The target is a hemerythrin-like domain-containing protein from Herminiimonas.

Target sequence: MTTINAYLNADHPSCDTPFSELEDHARAGNWRQTKETFLTLQQALEQHLGMEEELLFPAFEKITGNRNGPTGIMRMEHGLIRNILVRMAYALAQRDAADFLHHADTLLTTLQQHNLKEVNILRLMADCILLSKHVDIIDATTPRTAVSA

Starting binder sequence: DDDDDDDDDDDDDDEDERRRRRRRRFLFRRFFKARRLGFLLVRVMKHPPELSPKVKKLIDEILELQETPGNDEDYKKLEEKMDELEEILKKAIQ

Predicted complex (target, then binder):
């Protein structure tokens, strides 16, 4: 089982390949390079989406007590991202540059909007941490009833 | 032998294309930075260290910059704020 500490300490495949390189290959009809670059991107994206679903989202939900809020939306958007990747793979198999590039643009737009929601997840977690510390400090300084323990 | 017949100096179209390419290129960098910040923040919560008010301020600034990125300098500021937050969180868990 991968843990958050293991994730933070491990070397992960990074996708530093510019997305424009993938687009350039497809635009030029370089289908071997398009396939190789796409599979690398797909693998990196899927690894990070999967790690969020397995580790980050459950931790957020446990910490905040909220499963039907932001992480539900994020999981739905992960499904949209995967569907776009499937459509790109189909266009690649058909060697259809116009369709591939159309879906690539949709992917970029979707990822940009998704990243906005990711930062909002960070804000919600930070708010919960600060509120929890506030409550803990108050409880420690206020006499507790005999049954609170 | 090279026939360079490029006499069009319409810089607006070229600059728009360069802006789109930069946005696309840096999108993945921001994608991975945000994920790393998320895991760092969860790690902080499991071992509740003292959190600076700077953490909340930086997150609010990052969110605002992401909602209204108007130009390339806003993306640069966004990444600088994400890097600053990462360093604070890394220190908090050590």
């Amino acid at each position: 089982m991968t843990t958050i500490n293991a994730y933070l300490n491990a070397d992960h495949p990074s996708c530093d390949t510019p997305f424009s390189e993938l687009e350039d290959h497809a635009r030029a009809g370089n289908w071997r390079q398009t396939k190789e670059t796409f599979l690398t991107l797909q693998q990196a994206l899927e690894q990070h989406l999967g790690m969020e679903e397995e580790l980050l989202f459950p931790a957020f939900e446990k910490i905040t007590g909220n499963r039907n809020g932001p992480t539900g939306i994020m999981r739905m958007e992960h499904g949209l991202i995967r569907n776009i990747l499937v459509r790109m793979a189909y266009a690649l198999a058909q060697r259809d540059a116009a369709d591939f590039l159309h879906h690539a643009d949709t992917l970029l737009t979707t990822l940009q909007q998704h990243n906005l929601k990711e930062v909002n997840i960070l804000r919600l977690m930070a708010d919960c941490i600060l509120l929890s510390k506030h409550v803990d400090i108050i409880d420690a300084t206020t006499p507790r009833t005999a049954v609170s323990a | 032998d090279d026939d360079d017949d490029d006499d069009d100096d319409d810089d607006d179209d070229d600059e728009d294309e360069r802006r789109r390419r930069r946005r696309r290129r840096f999108l993945f960098r921001r994608f991975f930075k945000a994920r790393r910040l998320g895991f760092l923040l969860v790690r902080v919560m499991k071992h509740p260290p003292e959190l600076s008010p700077k953490v909340k301020k930086l997150i609010d600034e990052i969110l605002e910059l992401q909602e209204t990125p108007g130009n390339d300098e806003d993306y640069k500021k966004l990444e600088e704020k994400m890097d600053e937050l990462e360093e604070i969180l890394k220190k908090a868990i050590q």

All structures and binding outcomes here are computational estimates, and none has been measured.

Will the target be bound less tightly with phenylalanine in place of Leu27, in the binder's first helix? No, about equally tightly, by prediction. Leucine lies against the target's Leu108, Leu111 and Gln112, and the aromatic ring meets the same residues, so the extra bulk seems to fit without adding anything. The starting sequence remains the baseline, the best design so far and the one that receives each new edit.

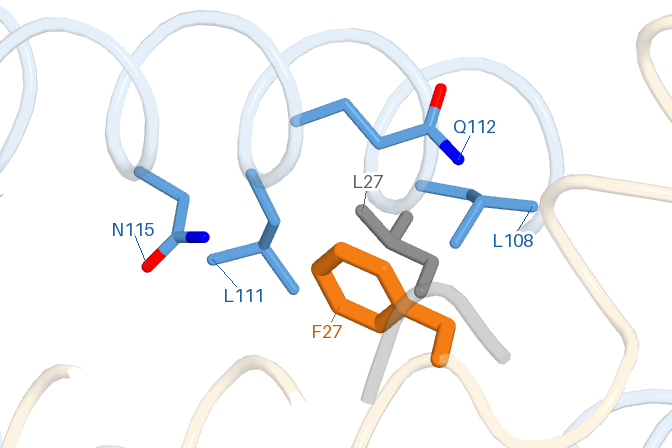
Phenylalanine in place of Leu27, with the old side chain gray, the new one orange, and the target's Leu108, Leu111, Gln112 and Asn115 blue. Dashes in these pictures mark polar contacts in a single prediction; the text follows the consensus of the predictions, so the two can differ.

How does threonine in place of Leu63, in the binder's second helix, alter the interaction? The predicted interaction is essentially unaltered. Leucine reaches the target's Val119, Asn120 and Arg123, while the shorter threonine keeps only Arg123. The lost contacts apparently count for little in this design, and the baseline stays.

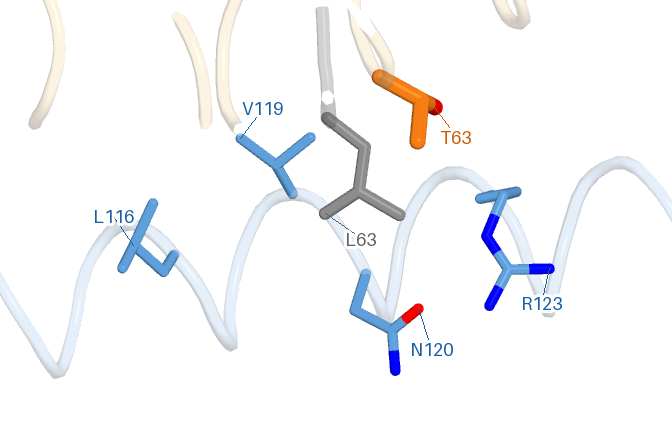
Threonine in place of Leu63, near the target's Val119, Asn120 and Arg123.

What does glycine in place of Arg35, in the first helix, do to affinity? It raises predicted affinity greatly. Arginine forms salt bridges with the target's Glu52 and Glu118 and hydrogen bonds with His114 and Asn115, whereas glycine only grazes His48 and Met51. Meanwhile the binder's Phe32 gains contact with the target's Ala44 and Leu45. A plausible reading is that arginine's bulk costs more than its polar bonds repay, and that removing it lets the helix settle. Gly35 enters the baseline.

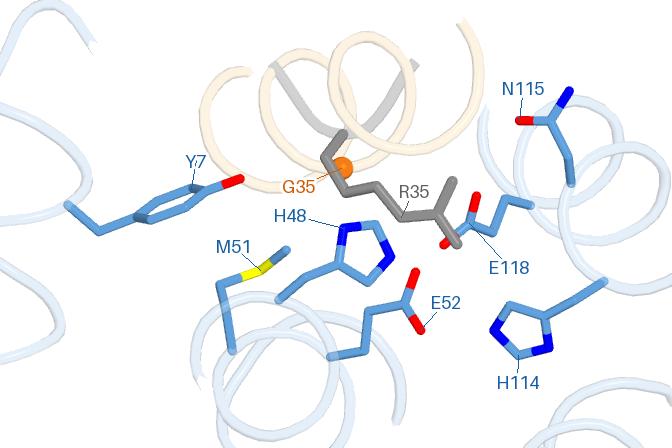
Glycine in place of Arg35, among the target's His48, Met51, Glu52, His114, Asn115 and Glu118.

Will binding be weaker with leucine in place of Phe39, further along that helix? No, it is predicted to be about the same. The ring rests on the target's Tyr7, Met51 and Leu55, and leucine keeps these while adding Leu8. Either hydrophobic side chain seems to serve this largely nonpolar patch here. The baseline keeps Phe39.

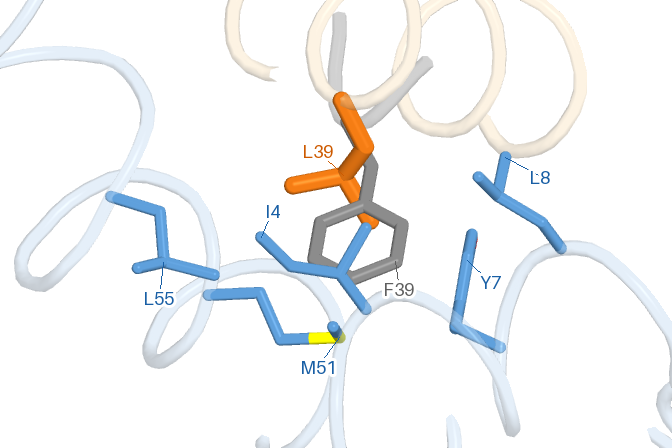
Leucine in place of Phe39, beside the target's Tyr7, Leu8, Met51 and Leu55.

How does phenylalanine in place of the first helix's Gly35 change the interaction? The modelled interaction is greatly diminished. Where glycine hardly meets the target, the ring presses on its His48 and Glu52, and the binder's Ala34 loses contact with the target's Glu118. Arginine and phenylalanine differ in chemistry but are both large, which suggests that this site is short of room. Gly35 stays.

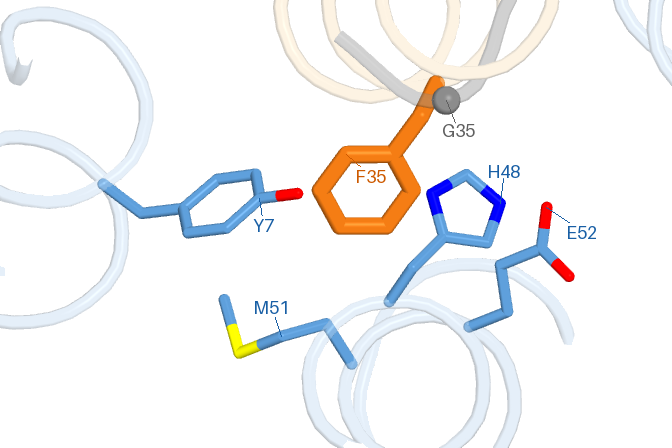
Phenylalanine in place of Gly35, near the target's Tyr7, His48, Met51 and Glu52.

What happens to affinity with valine in place of Phe31 and alanine in place of Gly35, a helical turn apart? Predicted affinity falls. Phe31 spans the target's Leu45, His48, Leu111, His114 and Glu118, but valine reaches only His48 and Asn115. Alanine brushes the target's Tyr7, His48 and Glu52. Lost aromatic packing, crowding by the added methyl group, or both could be responsible. The edits cannot be judged separately, and neither is kept.

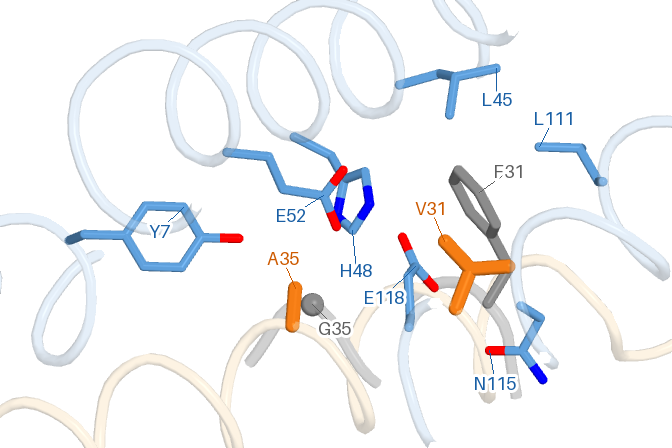
Valine in place of Phe31 and alanine in place of Gly35, near the target's Tyr7, Leu45, His48, Glu52 and Leu111.

Will the target be held less tightly with leucine in place of Gln66, in the second helix? No, it is predicted to be held much more tightly. Glutamine hydrogen-bonds to the target's Asn115 and lies against Leu116 and Val119, while leucine only skims Asn115 and Val119, so its own contacts do not explain the gain. Nearby, the binder's Leu63 picks up the target's Leu122, and the binder's Glu67 forms a salt bridge with the target's Arg123. The benefit may come from a better-seated second helix. Leu66 joins the baseline.

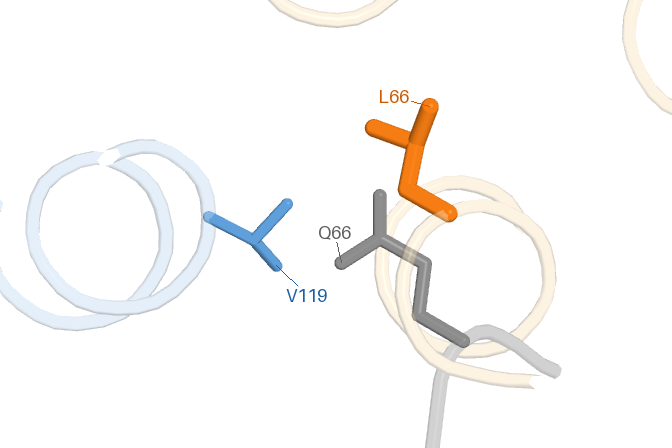
Leucine in place of Gln66, near the target's Val119, with the old binder laid onto the new pose.

How is the interaction altered by leucine in place of Ala34, in the first helix? It is sharply diminished in the prediction. Alanine touches only the target's Glu118, and leucine extends to Asn115 and Val119 as well. However, the binder's Leu37 and Leu63 both lose the target's Leu122, and the bridge from Glu67 to the target's Arg123 breaks. The larger side chain probably props the binder away from this target helix. Ala34 is retained.

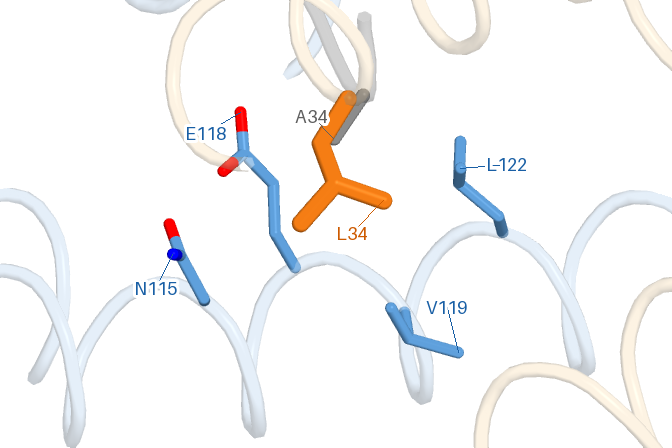
Leucine in place of Ala34, beside the target's Asn115, Glu118, Val119 and Leu122.

What does glutamine in place of the second helix's Leu63 do to affinity? It lowers the computed affinity. Leucine now sits against the target's Leu122 and Arg123. Glutamine keeps Arg123 and hydrogen-bonds to it, but gives up Leu122, and the binder's Glu67 loses its salt bridge. The hydrogen bond seems a poor trade for these contacts. Threonine was tolerated here before Leu66 arrived, when Leu63 had no contact with Leu122 to lose. The baseline is unchanged.

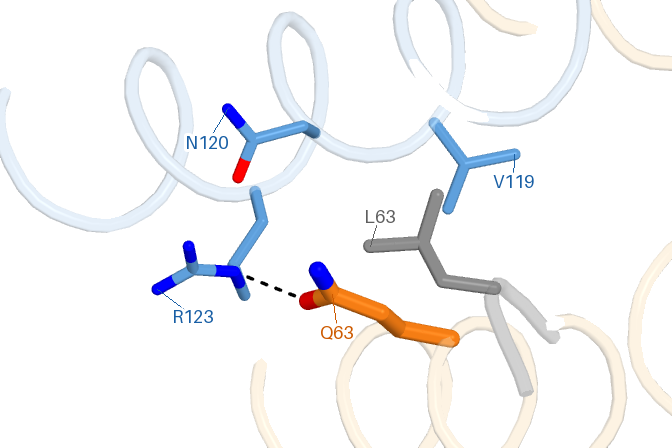
Glutamine in place of Leu63, near the target's Val119, Asn120 and Arg123, with the old binder laid onto the new pose.

Will binding loosen with isoleucine in place of Ser52, in the loop between the binder's first two helices? No, predicted binding is about equally tight. Serine has no lasting contact with the target, whereas isoleucine settles on its Ile129 and Leu130. That hydrophobic gain may be offset elsewhere, since the binder's Phe32, Ala34 and Leu37 lose the target's Cys15, Glu118 and Leu122, respectively. The edit is not carried forward.

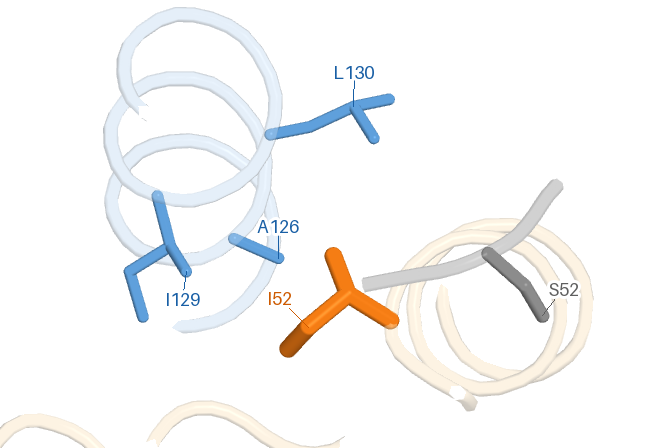
Isoleucine in place of Ser52, by the target's Ala126, Ile129 and Leu130, with the old binder laid onto the new pose.

How does proline in place of Phe32, within the first helix, affect the interaction? The predicted interaction is diminished. Phenylalanine covers the target's Cys15, Ala44, Leu45 and His48, and proline retains only Cys15. The binder's neighboring Phe31 also loses the target's Leu111 and His114. Proline removes the aromatic surface and cannot donate a backbone hydrogen bond, so both lost packing and a distorted helix may contribute. Phe32 remains.

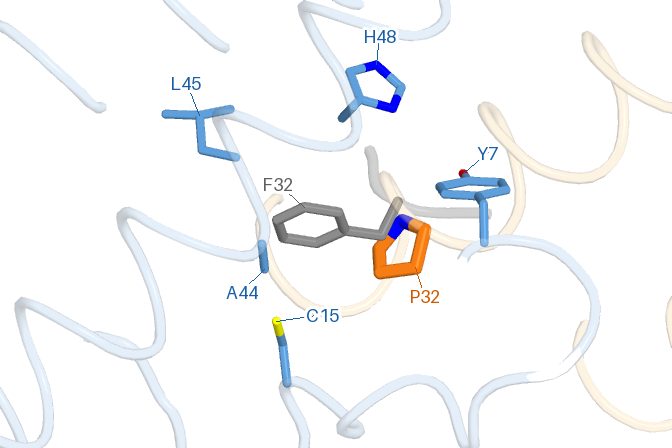
Proline in place of Phe32, near the target's Cys15, Ala44, Leu45 and His48.

What does tyrosine in place of Arg25, earlier in the same helix, do to affinity? It leaves predicted affinity about where it was. Arginine makes only glancing contact with the target's Asp16, and tyrosine leans on Pro18 instead. Rings often pack well against proline, but this position appears too peripheral to matter much. The baseline keeps Arg25.

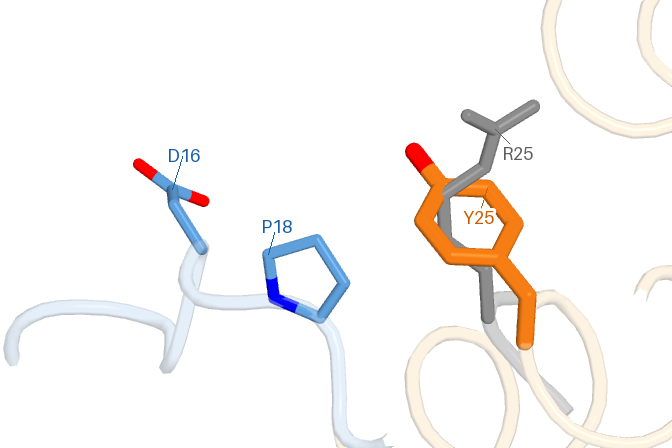
Tyrosine in place of Arg25, beside the target's Asp16 and Pro18.

Will the target be bound less tightly with aspartate in place of Leu63, in the second helix? Yes, far less tightly, according to the prediction. Leucine's packing against the target's Leu122 and Arg123 gives way to a salt bridge with Arg123, while the binder's Glu67 loses its own bridge to that arginine. One ion pair thus replaces another, and a nonpolar contact disappears. The cost of drawing a charge partly out of water may explain why aspartate fares worse than glutamine. Leu63 stays.

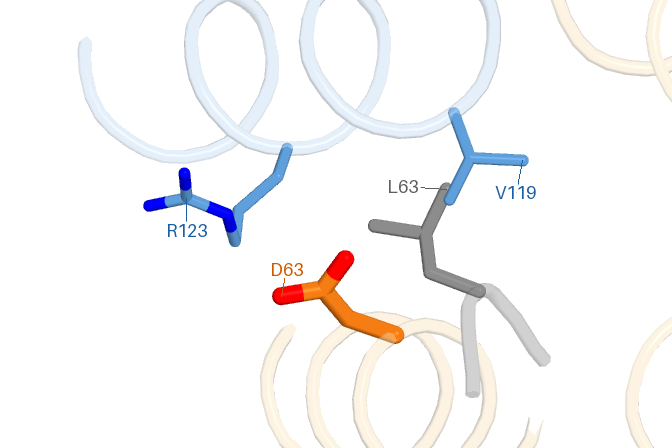
Aspartate in place of Leu63, near the target's Val119 and Arg123, with the old binder laid onto the new pose.

How does leucine in place of the first helix's Phe39 alter the interaction now that the baseline carries Leu66? The modelled interaction is diminished. In this baseline the ring contacts only the target's Leu55, while leucine also reaches Ile4, Tyr7, Leu8 and Met51, so local contacts do not account for the decline. On the second helix, though, Leu63 loses the target's Leu122 and Glu67 its bridge to Arg123. An edit that was neutral earlier may now disturb the fit that came with Leu66. Phe39 is kept.

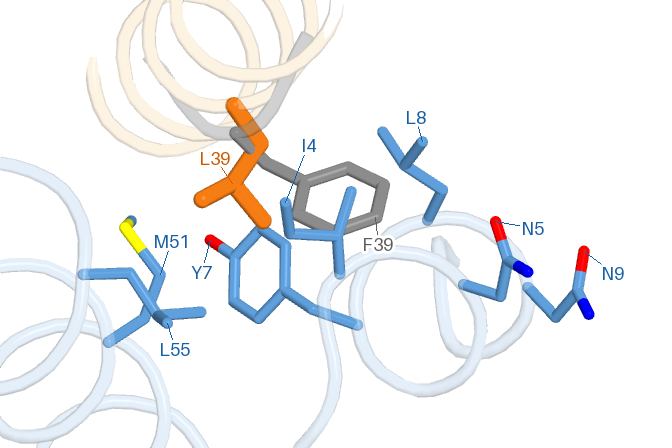
Leucine in place of Phe39, among the target's Ile4, Tyr7, Leu8, Met51 and Leu55.

What do asparagine in place of Arg29 and glutamine in place of Leu37, both in the first helix, do to affinity? They lower predicted affinity steeply. Arginine's salt bridge with the target's Asp16 goes, and asparagine only brushes Cys15. Leu37 rests on the target's Leu122, which the polar glutamine scarcely reaches. The binder's Leu63 also loses Leu122, and Glu67 its salt bridge. Uncovering that target leucine is a plausible cause, but neither edit is isolated. Both are dropped.

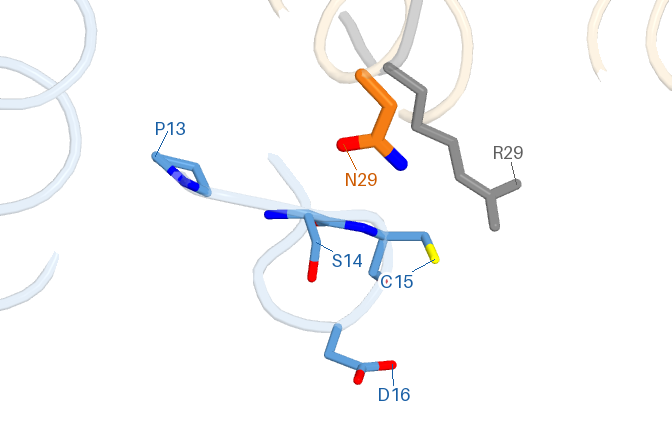
Asparagine in place of Arg29, beside the target's Pro13, Ser14, Cys15 and Asp16.

Will binding be weaker with isoleucine in place of Leu27 and valine in place of Arg29, both in the first helix? No, it is predicted to be tighter. In this baseline Leu27 meets only the target's Gln112, and isoleucine adds Leu108 and Leu111. Valine gives up the salt bridge to the target's Asp16 and makes no persistent contact, so that bridge is evidently dispensable here. Better hydrophobic packing may explain the gain, though the credit cannot be divided between the edits. Both enter the baseline.

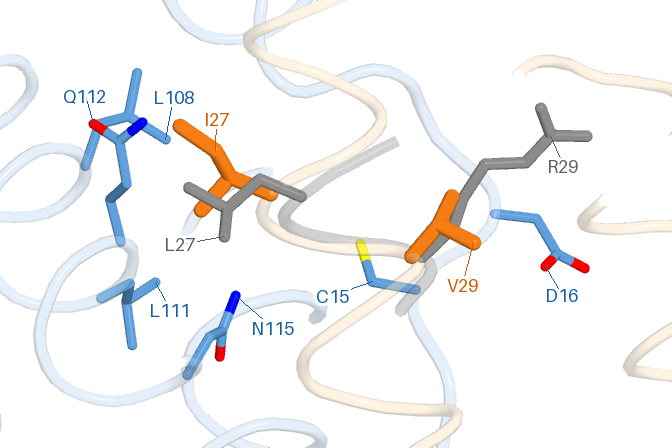
Isoleucine in place of Leu27 and valine in place of Arg29, near the target's Cys15, Asp16, Leu108, Leu111 and Gln112.

The best design overall carries Ile27, Val29, Gly35 and Leu66. It is predicted to bind far better than the starting design, and its interface is modelled with confidence.

Final binder sequence: DDDDDDDDDDDDDDEDERRRRRRRRFIFVRFFKAGRLGFLLVRVMKHPPELSPKVKKLIDEILELLETPGNDEDYKKLEEKMDELEEILKKAIQ

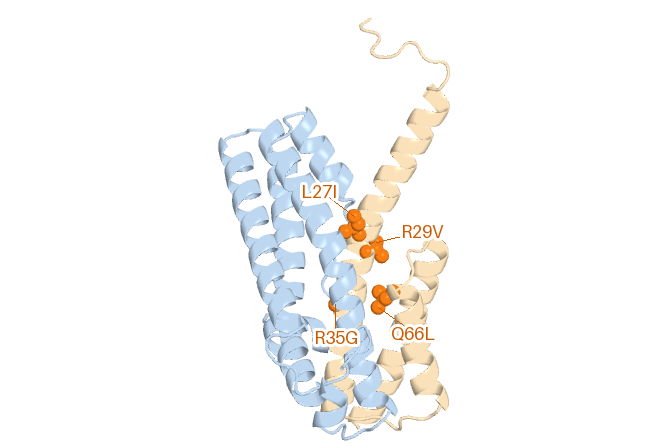
The whole final complex, with the target pale blue, the binder pale orange, and side chains that differ from the start as orange spheres.

Against this target, the predictions favor a first helix with a broad hydrophobic face. The binder's Ile27 lies on the target's Leu108 and Leu111, Phe31 and Phe32 on Leu45 and His48, Leu37 on Leu122, and Phe39 on the patch around Met51 and Leu55. The binder's Phe28, Leu41, Val42 and Met45 extend this face, though they were never varied. Between the large side chains, the predictions favor very small ones: alanine at 34 and glycine at 35. On the second helix they favor leucine at 63 and 66, with Glu67 paired to the target's Arg123.

They disfavor bulk at binder positions 34 and 35, proline at 32, and glutamine or aspartate at 63, even when these make a new polar bond. Added contacts at 25 and 52 bring no predicted gain. More contacts at an edited position are no guarantee of improvement, so each edit is best judged by what it preserves across the interface, especially around the target's Leu122 and Arg123.